The starting design was a helical minibinder of 94 residues, modelled against NADP-retinol dehydrogenase from Bilateria.

Target sequence: MSRYLLPASVLGTAVGGAVLLKDYVAGGTCPSKATIPGKTVIVTGANTGIGKQTALELARRGGNVILACRDMEKCEAAARDIRGETLNHRVSARHLDLASLKSVREFAAKVIEEEERVDILINNAAVMRCPYWTTEDGFEMQLGVNYLGHFLLTNLLLDKLKASVPGRVVNLSSLAHVAGHVDLEDLNWQRRKYDTKAAYCQSKLALVLFTKELSRRLRGSGVTVNALHPGVARTELGRHTGMHRSTFSSFTLGPIFWLLVKSPQLAAQPSTYLAVAEELEGVSGKYFDGFKEKAPAPEAEDEELAQRLWAESARLVGLDMSHGSPVRGQSLSRSPLEQV

Starting binder: RRRRYSADELEFIARFRRGVELKDPKAVYRGSFDFFDYLLKKYGAPDGSVDALSAADLLELFEEFMEVARAIGVSREEAISMFLVNLALTQSPR

The two are predicted to dock like this:
Amino acid sequence: MSRYLLPASVLGTAVGGAVLLKDYVAGGTCPSKATIPGKTVIVTGANTGIGKQTALELARRGGNVILACRDMEKCEAAARDIRGETLNHRVSARHLDLASLKSVREFAAKVIEEEERVDILINNAAVMRCPYWTTEDGFEMQLGVNYLGHFLLTNLLLDKLKASVPGRVVNLSSLAHVAGHVDLEDLNWQRRKYDTKAAYCQSKLALVLFTKELSRRLRGSGVTVNALHPGVARTELGRHTGMHRSTFSSFTLGPIFWLLVKSPQLAAQPSTYLAVAEELEGVSGKYFDGFKEKAPAPEAEDEELAQRLWAESARLVGLDMSHGSPVRGQSLSRSPLEQV
Amino acid sequence: RRRRYSADELEFIARFRRGVELKDPKAVYRGSFDFFDYLLKKYGAPDGSVDALSAADLLELFEEFMEVARAIGVSREEAISMFLVNLALTQSPR
Repeated sequence: MSRYLLPASVLGTAVGGAVLLKDYVAGGTCPSKATIPGKTVIVTGANTGIGKQTALELARRGGNVILACRDMEKCEAAARDIRGETLNHRVSARHLDLASLKSVREFAAKVIEEEERVDILINNAAVMRCPYWTTEDGFEMQLGVNYLGHFLLTNLLLDKLKASVPGRVVNLSSLAHVAGHVDLEDLNWQRRKYDTKAAYCQSKLALVLFTKELSRRLRGSGVTVNALHPGVARTELGRHTGMHRSTFSSFTLGPIFWLLVKSPQLAAQPSTYLAVAEELEGVSGKYFDGFKEKAPAPEAEDEELAQRLWAESARLVGLDMSHGSPVRGQSLSRSPLEQV
Repeated sequence: RRRRYSADELEFIARFRRGVELKDPKAVYRGSFDFFDYLLKKYGAPDGSVDALSAADLLELFEEFMEVARAIGVSREEAISMFLVNLALTQSPR
């Protein structure tokens, strides 16, 4: 090794990282140029990041876009930004707190009452790496927001989607689902030590299982359901203020780090593709890595597990599945007098 | 450059390797979580948060992770994906 060992070692690693990025960076812009005039789109978690950019792309393509967000001030600001950038006046913000089944039911009821159609539902919202917190309904927070809230929302809107055919549901999962395990005996982490990473991975695996089971239940309806991994977006890493201030703000690492992750605009392109691409009509129950269909984790292919997860999810959110209809909304909560 | 591995580190590497040998993607990713957490402690982030690392230490962690992943037969593309998943999952919560 030369007298440049330390600087050369750092530069060699950085160059190696850049070369590996060339092999890692997948896709580009959405290969479909399809427009969606007159179609109604709902995007959850659309006030920032991938969700906001997905809403922007679909508004640019002529959609009537509903941003469904918890923070209405940020949601309205995002809707204004999108209207200004696209000159599409049919971009609106509506309150949705996926950590609240009541909020999900109120949102769905308003959409059913006020919207003529719902053509595209993009289940984008997620939380990551939260401590052990529970929702107001007693769910572990990552499972509640990432999966159960979307499970209920999708089921409540299913009749509207079927009436708006061809309808599309897009579920944003993650490559992390590969590490997931669905524990039907303790979905909510009440009887085991909380593992923040495993809880996230479980929630994302649940989304892929849900995608496959819903697709089977929707066979012949004209509504398709697909899941995707959009890539690691800078928006997710940008939420890590500590890293931004200390680790990735250095002159030598900043440019290389930005090359390793997708911009929010690029990370939104796979969601756009699944939502609008004509070649995907009739394609349902699939998992996508970017623009390419890919096999999910083996556990996600387990049809019995998917059926059992559906049944437990329906019980947890108060849906009645007694006749095999996924569109009936029904509370499972009962007064203590009824239980006796 | 040759790395020396403690007995503890070799155990984490062995768990990571075992997933690859069994062709079990879940075991590979879970093994990578445990190995990455060990590397965080090794490079000065004992609380398991990557935010505590200097840029130089993060680069050394990246180089070691990639070297071990290659040595146990993980493709370069998959190793980068795993590294990025681990990076995202070990940042401080908000």

The binder's second helix lay across target Leu175, Val178 and Ala179, with salt bridges to target Glu299 and Lys197. Its third helix met target Leu253, while the fourth ran past target Ala176 and Val232 toward the Arg129 loop. All structures were computed, and calculation rather than experiment decided whether a swap strengthened binding, weakened it or left it alone.

## Mutant 1: p.Arg1Lys, p.Val85Trp

Binder Arg1 grazed target Ser9, and Val85, in helix 4, rested on target Ala176. This mutant came out behind in the prediction, so the starting design remained the baseline. Lys1 had no lasting partner, Trp85 only skimmed its surroundings, and binder Ser92 lost its backbone hydrogen bond to target Arg129. The indole may have been too bulky to settle there, though it was not tested alone.

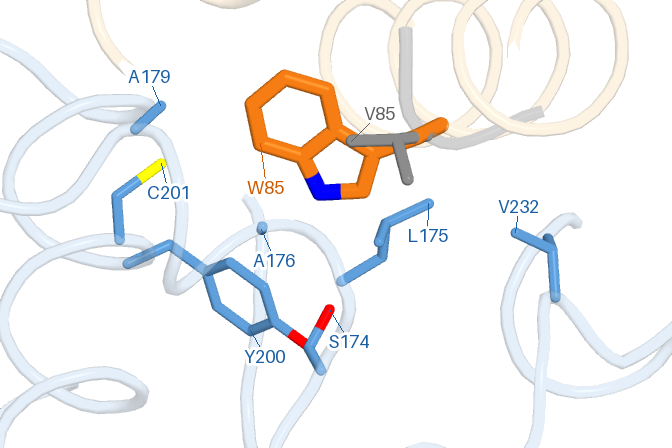
The p.Val85Trp swap near target Ala176, Tyr200 and Val232, with the old side chain gray, the new one orange and target residues blue. Each close-up shows one of several predicted models, with close polar atoms joined by dashes; the description keeps to bonds found in a majority of the models.

## Mutant 2: p.Tyr29Leu, p.Ala88Tyr, p.Thr90Trp

In helix 2, Tyr29 covered target Leu175, Val178 and Ala179. In helix 4, Ala88 made a backbone hydrogen bond to target Arg129, and Thr90 brushed target Arg129 and Lys197. The prediction put this mutant far behind, and it was dropped. It had no reliable placement from which to read contacts. Losing the broad ring at 29 or crowding helix 4 with aromatics could each have been responsible.

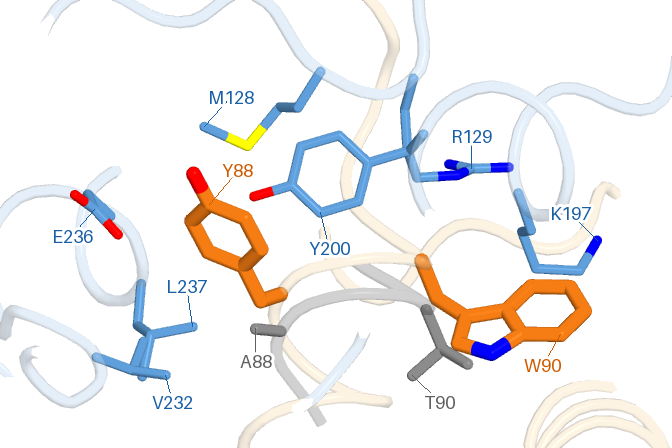
The p.Ala88Tyr and p.Thr90Trp swaps near target Arg129, Lys197 and Tyr200.

## Mutant 3: p.Glu63His, p.Ser81Ala, p.Leu87Ile

All three binder residues made glancing contacts: Glu63 in helix 3 with target Ser9 and Thr13, and Ser81 and Leu87 in helix 4 with target Leu175 and Met243, respectively. The mutant came out about level in the prediction and was not kept. His63 settled on target Thr13, but the binder shifted and lost two backbone hydrogen bonds to target Arg129, perhaps cancelling any gain.

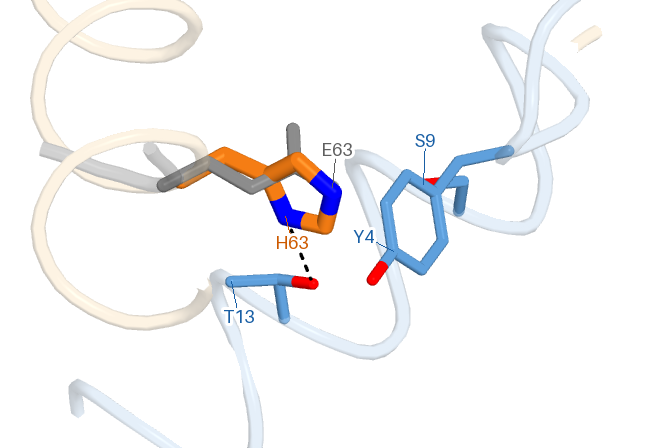
The p.Glu63His swap beside target Tyr4, Ser9 and Thr13.

## Mutant 4: p.Tyr29Arg, p.Arg30Glu, p.Leu84Val

Binder Tyr29 and Arg30 both lay against target Ala179, with Arg30 hydrogen bonding to its backbone, while Leu84 in helix 4 sat on target Val232. This combination fell far behind in the prediction, leaving the baseline unchanged. No dependable bound arrangement emerged. Arginine plausibly suited the nonpolar patch under Tyr29 poorly, but the charge reversal at 30 and the shorter side chain at 84 were also suspects.

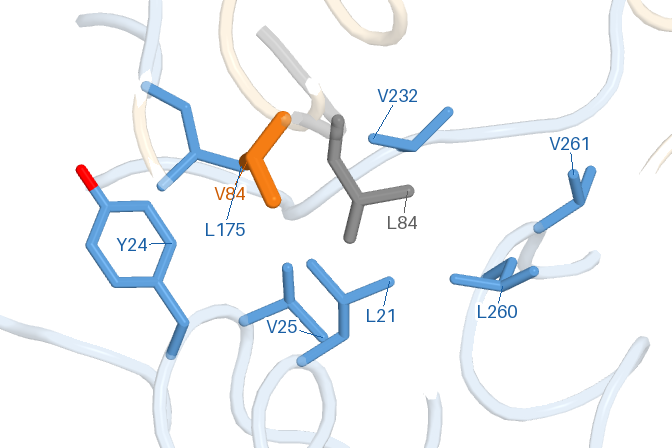
The p.Leu84Val swap among target Val232, Leu260 and Val261.

## Mutant 5: p.Lys26Ile, p.Ile80Met

Lys26, in helix 2, touched target Ala179 and formed a salt bridge with target Glu299. Ile80, in helix 4, leaned on target Leu20 and Tyr24. The pair came out far behind in the prediction and was discarded. The binder could not be placed with confidence. Isoleucine cannot form a salt bridge, which offered a likely explanation, although Met80 may have contributed.

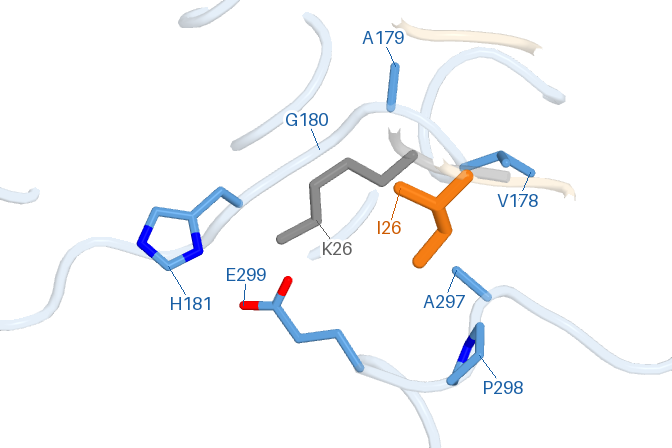
The p.Lys26Ile swap near target Ala179, His181 and Glu299.

## Mutant 6: p.Val50Trp, p.Arg76Met

Val50, in a binder loop, had no stable contact, and Arg76, in helix 4, lay on target Leu20. Predicted binding was roughly unchanged, so the baseline stayed. In a shifted pose, Trp50 reached target Leu237, Thr241 and Met243, and Met76 met target Thr13. The extra packing brought no clear benefit, possibly offset by the loss of binder Ser92's backbone bond to target Arg129.

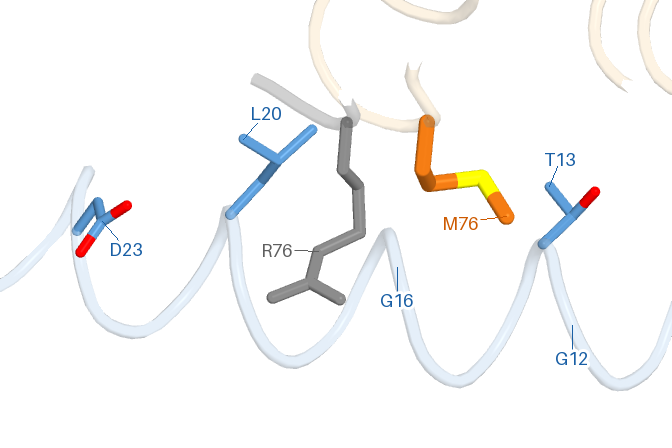
The p.Arg76Met swap beside target Thr13, Leu20 and Asp23.

## Mutant 7: p.Ser81Arg, p.Ala88Met

Both swaps enlarged small residues on helix 4: Ser81 just reached target Leu175, and Ala88 held target Arg129 through a backbone hydrogen bond. The mutant came out ahead in the prediction and became the baseline. With the binder repositioned, Arg81 lay along target Leu175 and paired with target Asp289, despite the like charge of target Lys294 nearby. Met88 kept the backbone bond and added packing against target Met128 and Tyr200. Both flexible side chains probably filled unused space, but their contributions could not be separated.

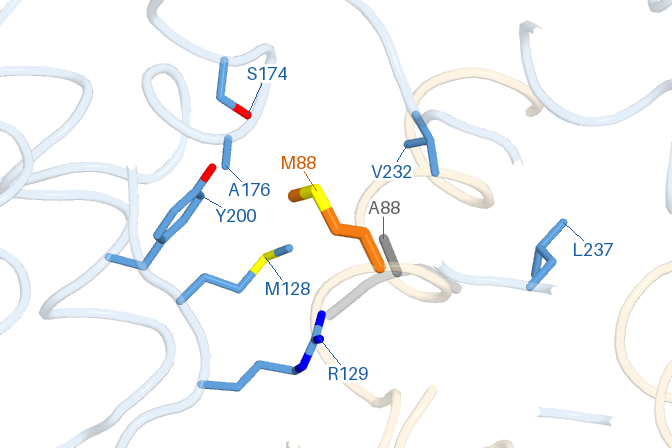
The p.Ala88Met swap among target Met128, Arg129 and Tyr200.

## Mutant 8: p.Arg1Phe, p.Phe33Arg

Binder Arg1 had no persistent contact, whereas Phe33, in helix 2, covered target Ala179 and Cys201. In the prediction the mutant landed far behind, and it was set aside. Phe1 stayed unengaged. Arg33 found a salt bridge to target Asp195 but sat against positively charged target Lys197. The binder moved, and its Lys26 lost target Ala179 and Glu299. The new ion pair apparently could not replace an aromatic ring on nonpolar surface.

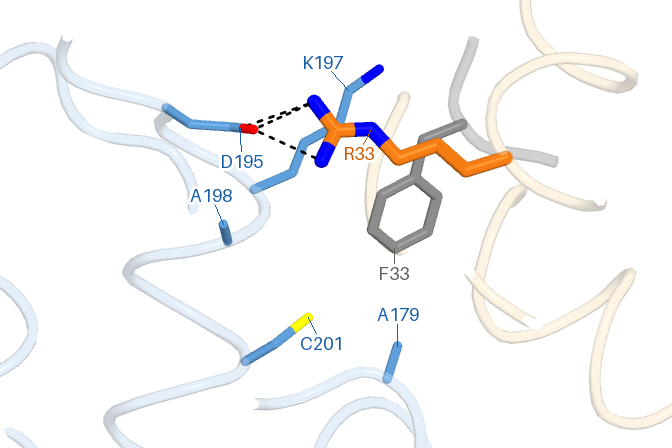
The p.Phe33Arg swap near target Ala179, Asp195, Lys197 and Cys201.

## Mutant 9: p.Leu84Lys

Binder Leu84 was nestled against target Val232 and Leu260. The swap finished about even in the prediction and was not carried forward. Lys84 kept both contacts, presumably through its hydrocarbon stem, and formed a salt bridge with target Asp23. However, the pose shifted and binder Arg81 lost target Asp289, so one ion pair may simply have replaced another.

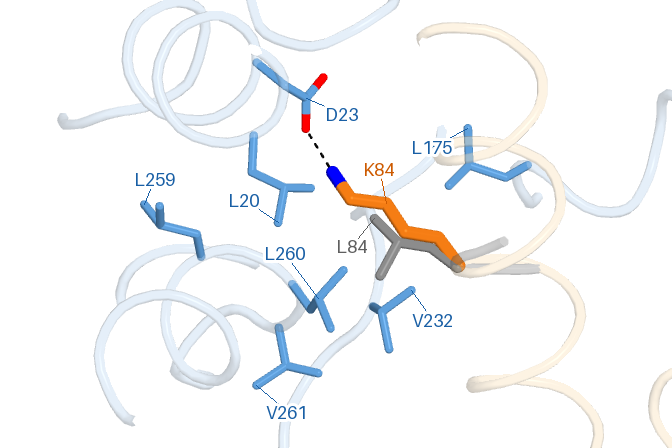
The p.Leu84Lys swap among target Asp23, Val232 and Leu260.

## Mutant 10: p.Lys26Arg

Binder Lys26 still rested on target Ala179 and paired with target Glu299. Arginine came out ahead in the prediction and joined the baseline. It preserved both interactions and added packing and a hydrogen bond to target His181, although binder Arg30 lost its bond to the target backbone. The broader guanidinium group likely helped by serving two polar partners at once.

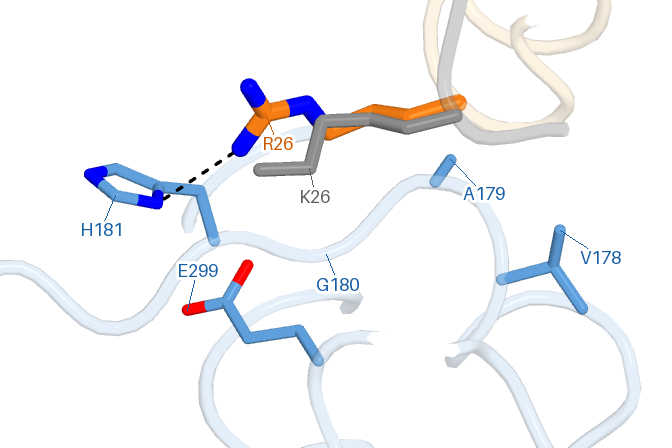
The p.Lys26Arg swap beside target Ala179, His181 and Glu299.

## Mutant 11: p.Ile80Thr

Binder Ile80 sat against target Leu20. The prediction placed this mutant neither ahead nor behind, and isoleucine was retained. The smaller, more polar threonine only brushed that leucine, suggesting that this contact contributed little.

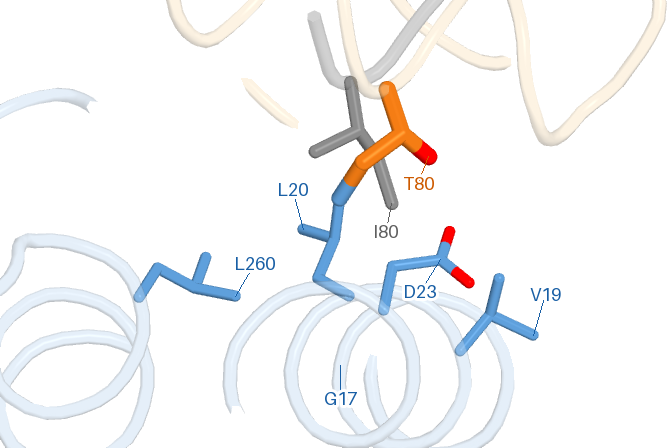
The p.Ile80Thr swap near target Leu20, Asp23 and Leu260.

## Mutant 12: p.Ala55Asp, p.Arg76Pro, p.Val85Leu

Ala55, in helix 3, grazed target Thr247. In helix 4, Arg76 lay on target Leu20, and Val85 on target Leu175 and Ala176. Together the swaps came out ahead in the prediction, and all three entered the baseline. Asp55 lightly touched target Arg239 and Ser246, Pro76 had no regular partner, and Leu85 rested on target Ala176. Those contacts hardly explained the gain. It may have come from the accompanying shift, which gave binder Asp51 a backbone hydrogen bond to target Arg239 and brought Met88 against target Glu236.

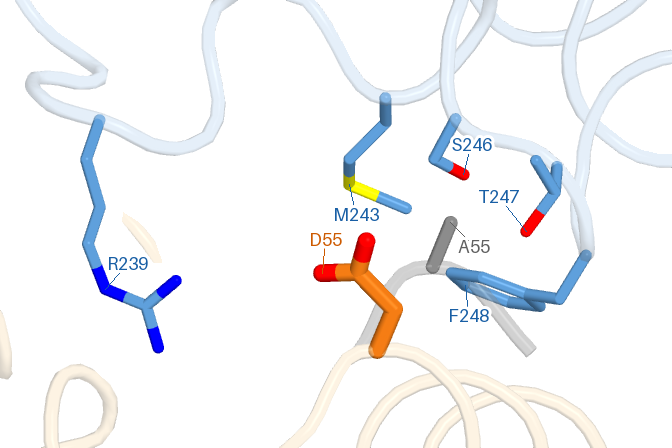
The p.Ala55Asp swap beside target Arg239, Ser246 and Thr247.

## Mutant 13: p.Leu85Val, p.Met88Ala

These swaps restored two starting residues. Binder Leu85 had been touching target Ala176, and Met88 target Met128, Arg129 and Glu236. The mutant came out behind in the prediction, so leucine and methionine stayed. Val85 contacted target Leu175 and Ala176, but Ala88 made only faint contacts and lacked the backbone bond to target Arg129. That pointed to methionine's loss as the likelier cause, without proving it.

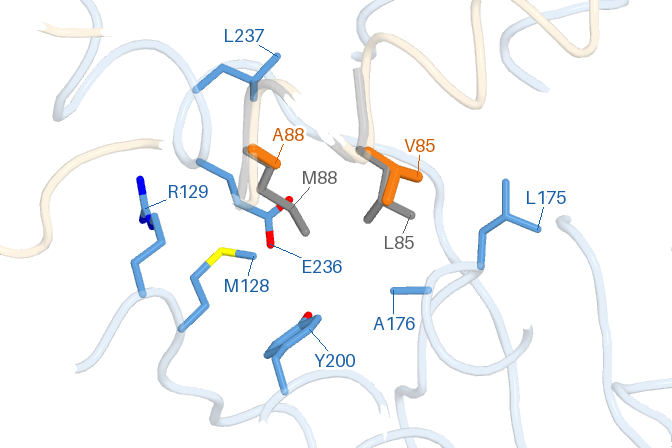
The p.Met88Ala and p.Leu85Val swaps near target Met128, Arg129 and Ala176.

## Mutant 14: p.Arg26Met, p.Leu53Tyr, p.Thr90Asp

Binder Arg26 engaged target Ala179, His181 and Glu299, loop residue Leu53 made a backbone hydrogen bond to target Arg239, and Thr90 skimmed target Lys197. The prediction left this mutant behind, and the baseline held. Met26 kept only target Ala179, and Tyr53 lost the backbone bond. Asp90 gained a salt bridge to target Lys197, seemingly too little to cover those losses.

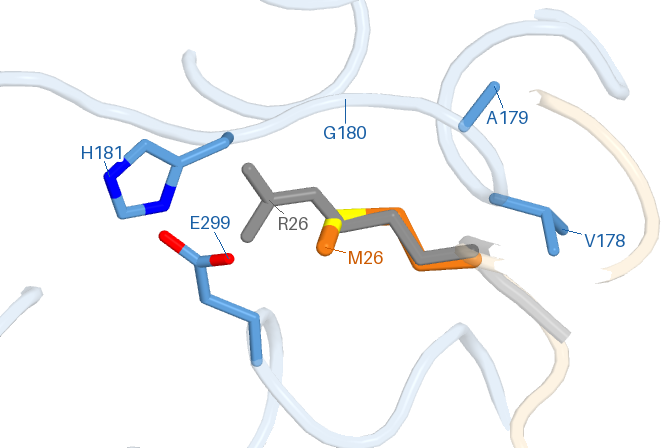
The p.Arg26Met swap near target Ala179, His181 and Glu299.

## Mutant 15: p.Pro25Ala, p.Phe33Val, p.Glu67Lys

In helix 2, Pro25 brushed target Val178, and Phe33 spanned target Ala179, Lys197 and Cys201. Glu67, in helix 3, had no consistent contact. The mutant came out far behind in the prediction and was not adopted. Contacts at 25 and 67 were unchanged, but Val33 reached only target Lys197, and binder Arg26 slipped off target Ala179. Removing the ring was the most plausible cause.

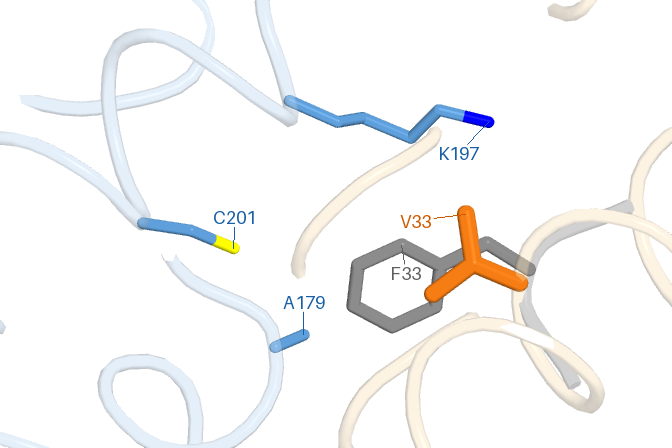
The p.Phe33Val swap among target Ala179, Lys197 and Cys201.

## The final design and what the predictions favored

The best design was mutant 12, which came out far ahead of the start in the prediction and had a confidently modelled interface. It carried p.Lys26Arg, p.Ala55Asp, p.Arg76Pro, p.Ser81Arg, p.Val85Leu and p.Ala88Met.

Final binder: RRRRYSADELEFIARFRRGVELKDPRAVYRGSFDFFDYLLKKYGAPDGSVDALSDADLLELFEEFMEVARAIGVSPEEAIRMFLLNLMLTQSPR

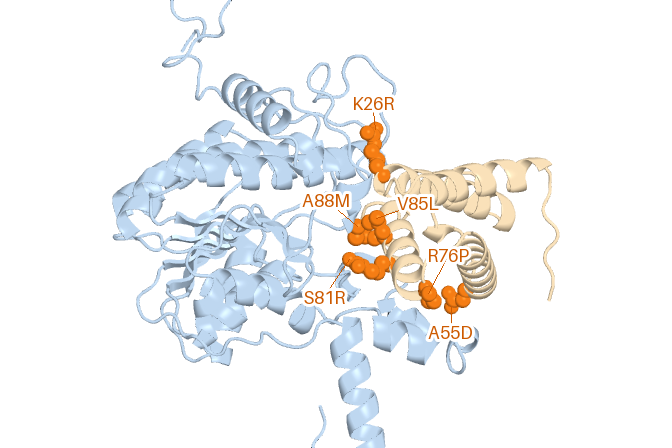
The final complex, with the target pale blue, the binder pale orange and side chains that differ from the start as orange spheres.

On binder helix 2, the predictions favored arginine at 26, facing target His181 and Glu299, the only gain traced to a single swap. They also favored keeping aromatic Tyr29 and Phe33 over the nonpolar surface around target Ala179. Every mutant that replaced either ring fell far behind, though always alongside other swaps. Binder Asp37 flanked this patch with a salt bridge to target Lys197.

On helix 4, the favored combination was long side chains at 81 and 88: arginine reaching target Asp289, and methionine against target Met128. Leucines at 84, 85, 87 and 89 supplied nonpolar packing, although 84 tolerated lysine and nearby 80 tolerated threonine. Backbone hydrogen bonds to target Arg129 and Arg239, and binder Leu59 and Phe62 on target Leu253, rounded out the modelled interface.

The predictions argued against removing the positive charge at 26, putting smaller or charged residues at 29 and 33, and loading 85, 88 or 90 with bulky aromatics, all lessons drawn from combined swaps. They also disfavored gaining a salt bridge at the expense of established packing and hydrogen bonds.